# Mutating an antibody Fv against a Cellulomonas phage associated protein

The target was a phage associated protein from Cellulomonas, or possibly one domain of it.

Target sequence: MVILGDAIAAELPGLRAEAEARMRDTCAVRRVTGTATDAAGNVTPTLSEPVYGPGLAPHAGKCRVQATAAQEQTASLAEHTMTLQRYTVHVPVAAFEPAVGDVITIVDAVDDEHLAGRTFRVVALLHKSQATAYRLGVQEVTR

Starting Fv, with each chain numbered sequentially: VH: EVQLVESGGGLVQPGGSLRLSCAASGFTFSDALMSWVRQAPGKGPEWVANIYKSSSAIHYVDSVKGRFTISRDNAKNSLYLQMNSLRAEDTAVYYCARVDALYFYFDYWGQGTLVTVSS VL: DIQMTQSPSSLSASVGDRVTVTCRASEFILDHLNWYQQKPGKAPKVLIYAATTLHSGVPSRFSGSGSGTDFTLTISSLQPEDFATYYCQQSFGTSYTFGQGTKLEIK

A model of the two together, with the target as the first chain:
Amino acid sequence: MVILGDAIAAELPGLRAEAEARMRDTCAVRRVTGTATDAAGNVTPTLSEPVYGPGLAPHAGKCRVQATAAQEQTASLAEHTMTLQRYTVHVPVAAFEPAVGDVITIVDAVDDEHLAGRTFRVVALLHKSQATAYRLGVQEVTR
Amino acid sequence: EVQLVESGGGLVQPGGSLRLSCAASGFTFSDALMSWVRQAPGKGPEWVANIYKSSSAIHYVDSVKGRFTISRDNAKNSLYLQMNSLRAEDTAVYYCARVDALYFYFDYWGQGTLVTVSS
Amino acid sequence: DIQMTQSPSSLSASVGDRVTVTCRASEFILDHLNWYQQKPGKAPKVLIYAATTLHSGVPSRFSGSGSGTDFTLTISSLQPEDFATYYCQQSFGTSYTFGQGTKLEIK
């Protein structure tokens, strides 16, 4: 007798391959490594070289940038905030170890080309155990 | 070797039109974000427009909106700028430039073509 | 539009001097700040991108610093070929604006 959890685990490799096939966009992810203080006393982040992105094997920064659905915005409210997230970035499972605060620059977005060059901060990790893709809730960086 | 060669500059009267061309070689043009940047005599550079790979996204500096049209022909590796309703303040050297894919700076510039708008 | 303000507008210096040029953005631009050198009759040439990263082939006497709104280009020991005009440029938004330039002249 196959229990439901075992049936999902057996299908995961195929479902992950299907999710990756839909990742037609490209992004670069950089990690906050510290802070710097400008002349006015404002504290700003300093960033690593890309930990995920073009020129980095095996995925070369492939991703899917997607407008946040209304149901996903409701699920984010379970974290006790009323934050609206305009976009979700999907990356392959185990592509890198995502963290809240990571900075994502969109290199290319096939369906939304105007996003190229725009920079986002990871504000939520939305994926669960046995995920078919890592799902990152992002907000555009303005400060 | 990356090469960007602009052409089509010249002398034109106010209210006139001009079409600039840029021939690209040495890279996969259809994968590149491309831009026009101009520089008036004695002034710093001014970004004019950019155009994304499939021409689905285009941005202009406010001063040229409605008068200038950026376009590309990926089969011919060519970038264009159609300039209508030209004004004296449009007088500049116009550069074709490629935008870096990772960090979005202007990594290659052509030699420029001079546009002079004068009565 | 994000306005970029350079200081000083012009600077006189001697070969061997340490030179510093500043650039201030009107809005937060993270580290999306690029520096260009331009010599008369030539197109600008990128020196530094992402505020601090030297472009390939640029001499190590050039360095950049800053994040957020305030940025600095430094030439540690000025050479004769460094007399030029320097521009900063932001690539944070969908419009790419340049500073007005700093002209570096031989004293």

Nothing was measured in the lab: all structures and mutation effects here were computed.

## Design 1: L:T53G

When introduced into the starting Fv, L:T53G improved predicted binding. L:T53, in CDR-L2, had only grazed the target's E49, and the glycine made no consistent contact. (H: and L: mark the binder's heavy and light chains; residues without a prefix belong to the target.) Removing the side chain may have eased crowding or freed the backbone, but the contacts did not explain the gain. This design became the parent, meaning the best so far and the base for further mutations.

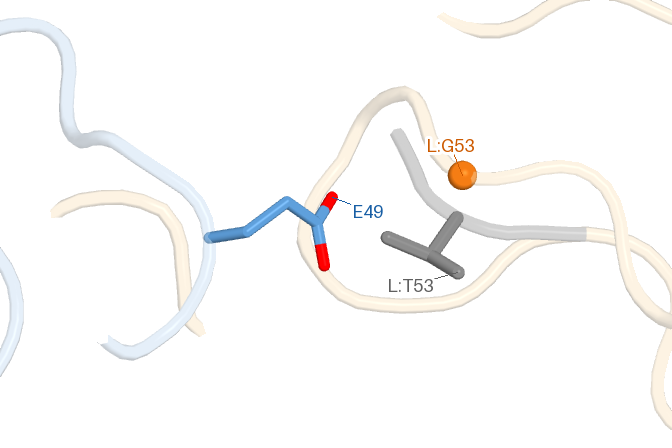
L:T53G near E49, with the old side chain in gray, the new one in orange and target residues in blue. The close-ups each come from a single predicted structure, whose polar contacts are dashed; the discussion ignores those that don't recur across predictions.

## Design 2: H:S56D and L:F92I

H:S56D with L:F92I probably impaired binding severely. In the parent, H:S56 in CDR-H2 brushed E113, and L:F92 in CDR-L3 rested against T119 and V141. The model could not place the double mutant reliably. Aspartate may have been repelled by E113, and branched isoleucine may have been a poor substitute for a flat ring. Neither was tested alone, and both were dropped.

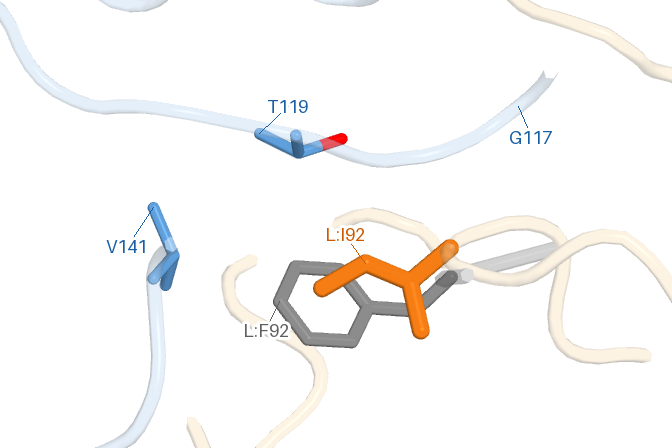
L:F92I with the target's G117, T119 and V141.

## Design 3: H:Y103R

The H:Y103R variant showed a large gain in predicted affinity. This CDR-H3 tyrosine had hydrogen-bonded to E49 and packed against P50, both in a target loop. Arginine kept the proline contact and turned the hydrogen bond into a salt bridge. That likely drove the gain, since its long side chain can lie along a proline while presenting a positive charge to the carboxylate.

Other contacts adjusted too. H:Y52 traded A116 for T26 and D108, H:L102 traded P54 for P50, and L:S67 lost its hydrogen bond to the P45 backbone. The arginine was carried forward.

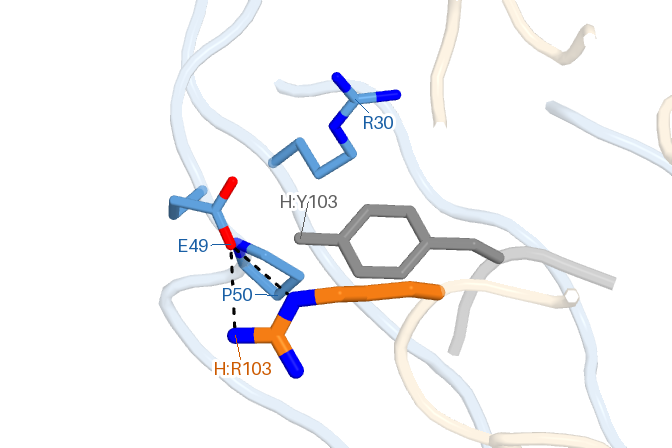
H:Y103R with the target's R30, E49 and P50.

## Design 4: L:D31Y

Following L:D31Y, the Fv was predicted to bind far more weakly. L:D31 in CDR-L1 had formed a salt bridge with R30, on a target strand, and no dependable binding mode emerged without it. Tyrosine removed the negative charge and added a bulky ring, either of which could have hurt. The parent kept its aspartate.

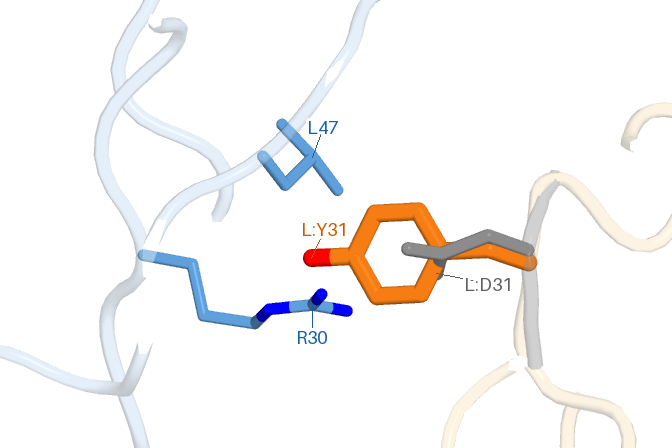
L:D31Y laid onto the parent's pose, with R30 and L47.

## Design 5: H:F104Y

On this prediction, H:F104Y made binding much weaker. The CDR-H3 phenylalanine had packed against A28, T105 and V107, a largely nonpolar patch on the target's strands. With tyrosine, the position of the Fv became uncertain. The only addition was a hydroxyl, which suggests the patch had no room for it or no partner to repay the cost of burying it. The mutation was discarded.

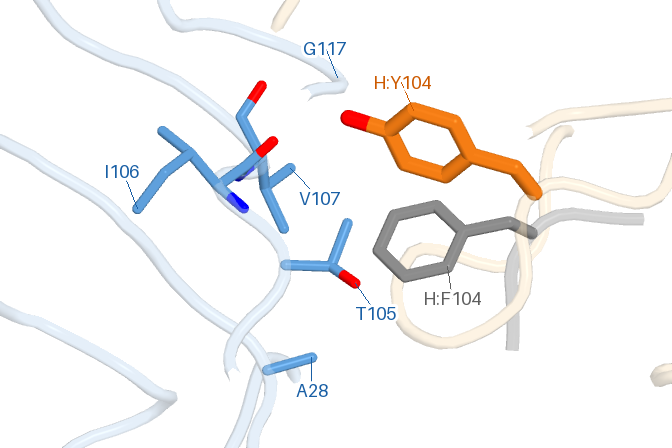
H:F104Y laid onto the parent's pose, with A28, T105, I106, V107 and G117.

## Design 6: L:H32E

The prediction classed L:H32E as strongly affinity-reducing. L:H32 in CDR-L1 had leaned on T119, and the glutamate version gave no trustworthy complex. An extra acid might seem a good match for nearby R30, but L:D31 already paired with that arginine. Glutamate plausibly gave up the ring's packing while placing a second negative charge beside the first. The histidine stayed.

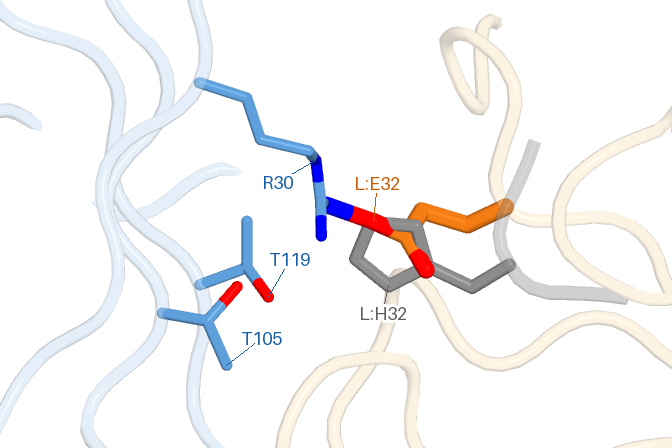
L:H32E with the target's R30, T105 and T119.

## Design 7: H:R103Y and L:F92H

Introduced together, H:R103Y and L:F92H badly impaired modelled binding. The restored tyrosine still packed on P50 but offered E49 a hydrogen bond in place of the salt bridge. The smaller, more polar L:H92 only skimmed T119 and V141, where phenylalanine had packed. The Fv also shifted, with H:Y52 losing T26 and H:L102 losing G53 and L56.

Undoing design 3 could have accounted for much of the loss, so the histidine's share was unclear. Neither mutation was kept.

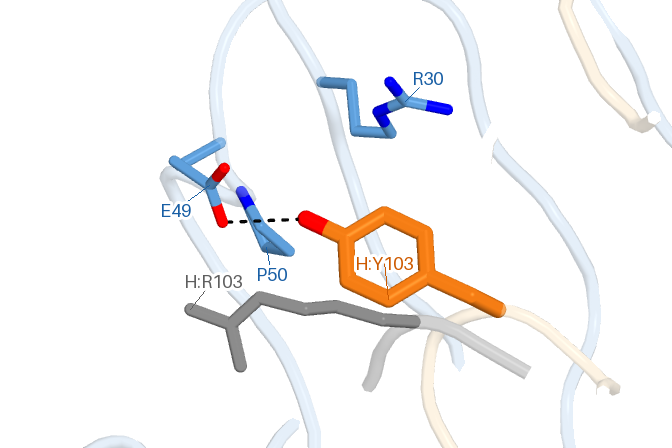
H:R103Y with the target's R30, E49 and P50.

## Design 8: L:G93L

L:G93L probably weakened binding a great deal. This CDR-L3 glycine had lightly touched G117, and the leucine variant could not be docked with any certainty. A faint contact does not mean free space: leucine may have obstructed a close approach, or disturbed a loop shape that needed glycine. The parent was unchanged.

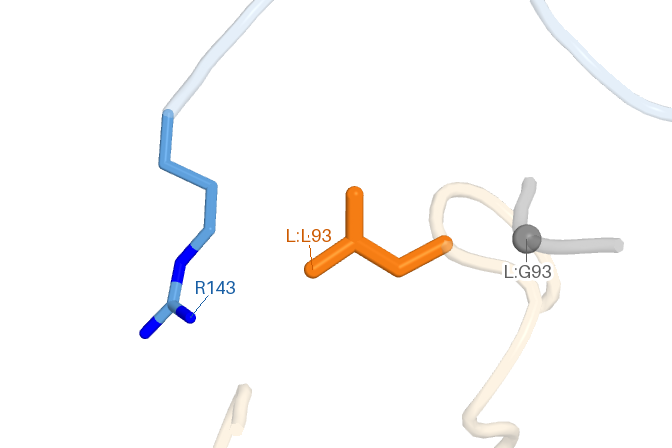
L:G93L with the target's R143.

## Design 9: H:Y52S

The H:Y52S variant suffered a large loss in computed affinity. The CDR-H2 tyrosine had spread across T26, V107 and D108, and the serine version had no well-defined place on the target. Serine retains a hydroxyl but is far too short to cover those residues, so the ring's packing was probably what mattered. Tyrosine was retained.

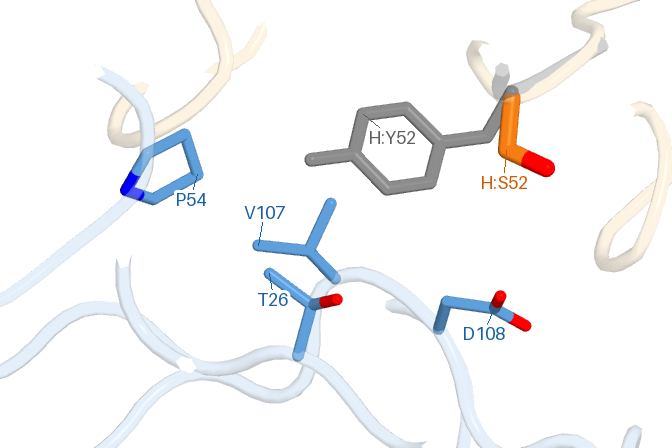
H:Y52S laid onto the parent's pose, with T26, P54, V107 and D108.

## Design 10: L:G93A

After L:G93A, the Fv was expected to bind much more weakly. As with leucine, the parent's light touch on G117 gave way to an unreliable complex. Since a single methyl group was enough, the size of leucine was unlikely to be the whole problem. The loop may have needed backbone angles that glycine adopts most easily, or had no clearance at all. Alanine was rejected.

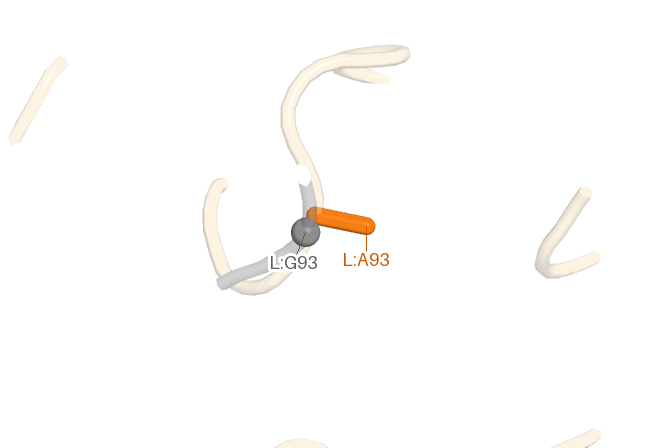
L:G93A laid onto the parent's pose, with no target residue close enough to be drawn.

## Design 11: L:F92Y

By this prediction, L:F92Y left binding far weaker. Phenylalanine had packed against T119 and V141, whereas tyrosine produced no convincing arrangement of the complex. This was the only design to change L:F92 alone, and it showed that being aromatic was not enough. As at H:F104, the hydroxyl may have crowded the site or been buried without a partner. It was not adopted.

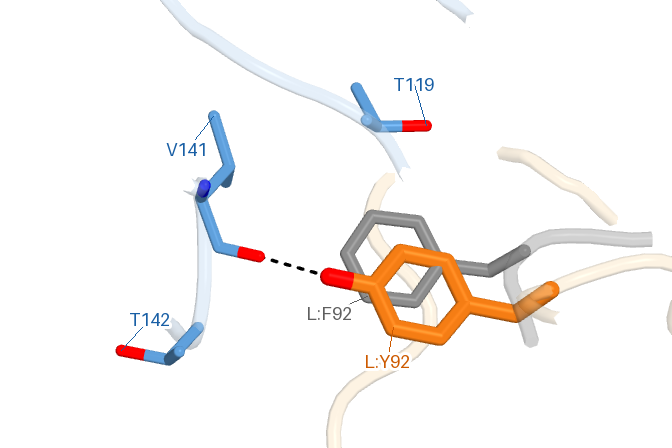
L:F92Y with the target's T119, V141 and T142.

## Design 12: L:T94H and L:S95R

The CDR-L3 pair L:T94H and L:S95R was classed as affinity-enhancing in the prediction. L:T94 had only brushed H114, A116 and R118, while histidine hydrogen-bonded to the backbone of A116, in a target loop. Neither L:S95 nor L:R95 made a steady target contact, and L:F92 lost its packing on V141.

The new hydrogen bond was the most visible explanation. However, arginine could have helped through loop shape or long-range attraction to this acidic target, so neither mutation could take sole credit. Both went into the new parent.

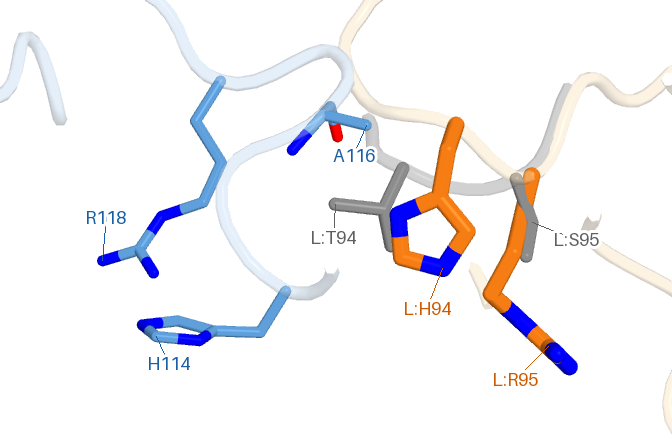
L:T94H and L:S95R with the target's H114, A116 and R118.

## Design 13: L:D31E

When introduced into this parent, L:D31E sharply impaired predicted binding. Aspartate had paired with R30, and although glutamate kept the charge, the model no longer settled on a credible complex. One extra methylene may have carried the carboxylate out of position. Together with L:D31Y, this suggested that the site needed a short side chain and that charge alone was insufficient. Aspartate stayed.

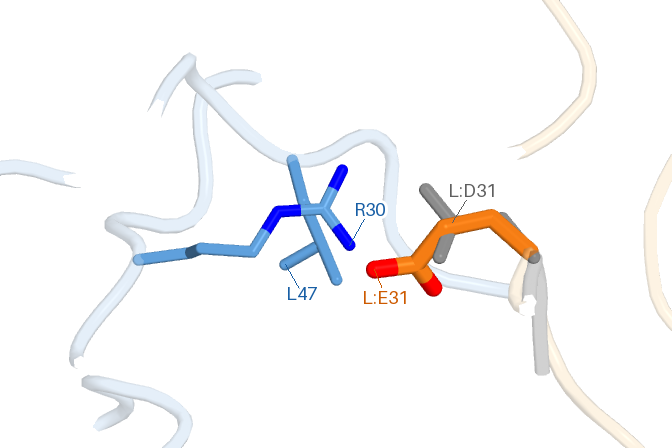
L:D31E laid onto the parent's pose, with R30 and L47.

## Design 14: H:F104H and L:Y49K

H:F104H plus L:Y49K probably caused a major drop in binding. H:F104 had covered A28, T105 and V107, while the framework residue L:Y49 both packed against and hydrogen-bonded to E49. The variant's placement was too uncertain to read new contacts.

Histidine put a polar ring on the patch that had already disfavored tyrosine. Lysine could in principle pair with E49, but it sacrificed a ring, and H:R103 already supplied a positive charge there. The two effects could not be separated, and both mutations were dropped.

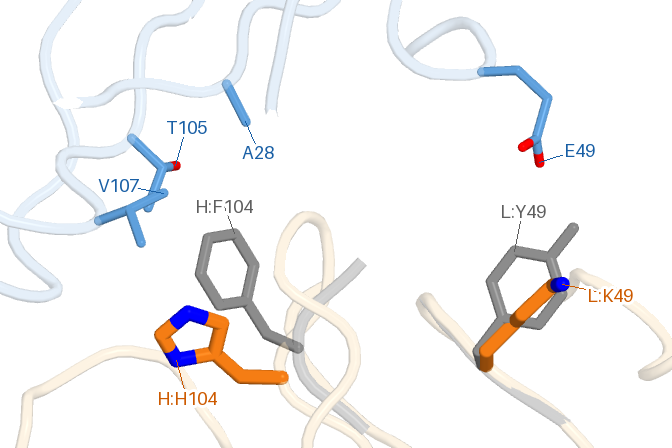
H:F104H and L:Y49K laid onto the parent's pose, with A28, E49, T105 and V107.

## Design 15: H:S56R and L:F28P

The variant carrying H:S56R and L:F28P showed a loss in predicted affinity. H:S56 had grazed D108, V110 and E113. Arginine packed on V110 and E113 and hydrogen-bonded to the V110 backbone, though it formed no salt bridge. In CDR-L1, L:F28 had lain against V141, T142 and R143 at the end of the target chain, and proline kept only a faint touch on R143.

Elsewhere, H:S54 gained hydrogen bonds to D108 and H:Y52 regained A116, while H:A57 lost D108 and L:Y49 let go of E49. The light-chain losses may have outweighed the heavy-chain gains, but neither mutation was tried alone. The parent stood.

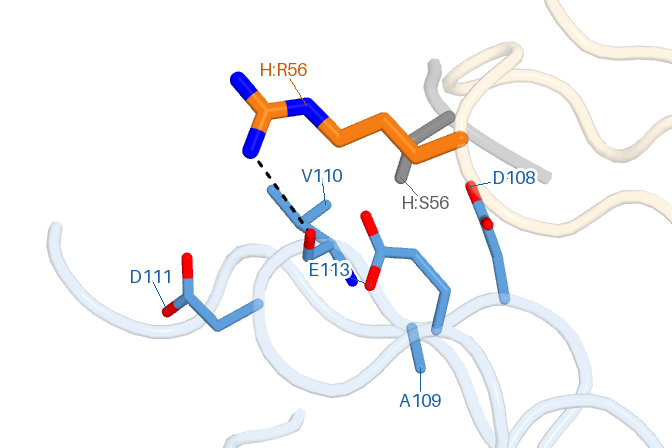
H:S56R with the target's D108, A109, V110, D111 and E113.

## Design 16: H:S55N

Following H:S55N, the Fv was predicted to bind about as strongly as before. Neither serine nor asparagine at this CDR-H2 position made a lasting target contact. Exchanging small polar residues that engaged nothing understandably changed little, and the parent kept serine.

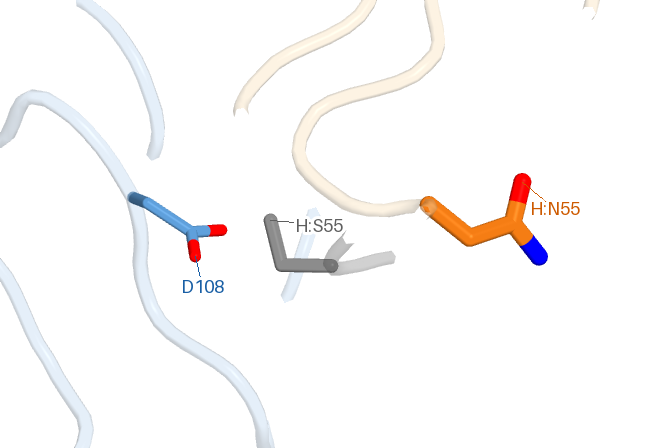
H:S55N near the target's D108.

## Design 17: L:G93S

On this prediction, L:G93S made binding much weaker. In the current parent, L:G93 formed a backbone-to-backbone hydrogen bond with G117. The serine variant could still be placed on the target, but that bond faded to a slight touch and H:A57 lost D108. Leucine, alanine and serine had all fared poorly, consistent with a loop that could not accommodate a side chain here. Glycine was kept.

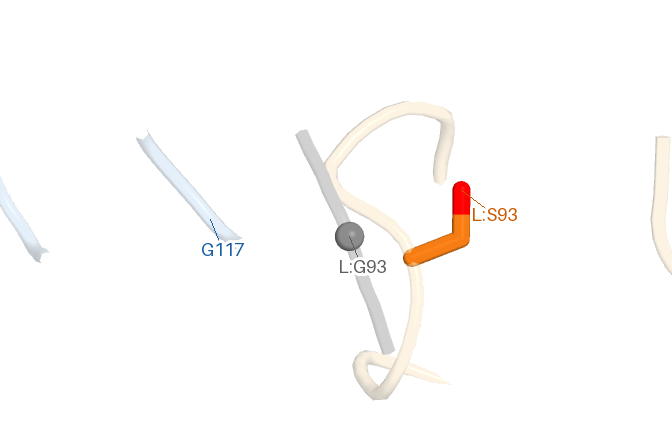
L:G93S with the target's G117.

## The final design

The best overall was design 12, carrying H:Y103R, L:T53G, L:T94H and L:S95R. Its modelled interface was confident, and its predicted binding was far better than that of the starting Fv.

Final sequence: VH: EVQLVESGGGLVQPGGSLRLSCAASGFTFSDALMSWVRQAPGKGPEWVANIYKSSSAIHYVDSVKGRFTISRDNAKNSLYLQMNSLRAEDTAVYYCARVDALRFYFDYWGQGTLVTVSS VL: DIQMTQSPSSLSASVGDRVTVTCRASEFILDHLNWYQQKPGKAPKVLIYAATGLHSGVPSRFSGSGSGTDFTLTISSLQPEDFATYYCQQSFGHRYTFGQGTKLEIK

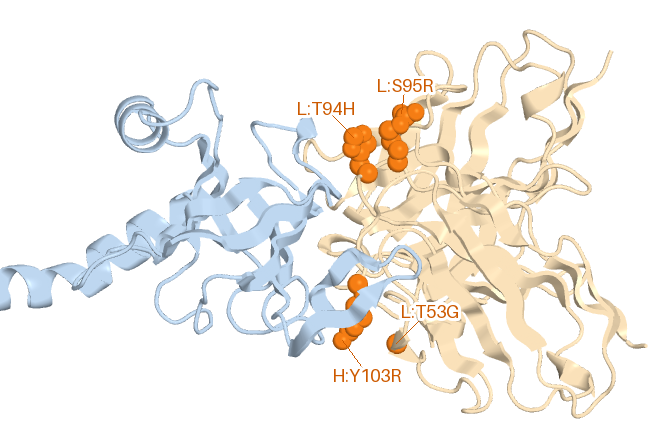
The final complex, with the target in pale blue, the binder in pale orange and side chains that differ from the start as orange spheres.

## What this target wants from a binder

The predictions favored two salt bridges: arginine at H:103 for E49, and aspartate specifically at L:31 for R30. They also favored rings on the target's strands, with phenylalanine at H:104 on A28, T105 and V107, tyrosine at H:52 on T26, V107 and D108, phenylalanine at L:92 on T119, and histidine over glutamate at L:32.

In CDR-L3, the preferred arrangement was glycine at L:93 against the G117 backbone, followed by histidine at L:94 bonding to the A116 backbone, although the histidine was only tested alongside L:R95. Glycine also beat threonine at L:53. L:F28 on the target's tail and L:Y49 on E49 looked worth keeping, on the weaker evidence of double mutants. H:L102 and L:L30 added nonpolar packing but were never varied.

The predictions argued against adding hydroxyls to H:F104 or L:F92, shrinking H:Y52 to serine, lengthening L:D31, or putting a side chain on L:G93. At these positions, even seemingly conservative swaps were costly wherever they were tried.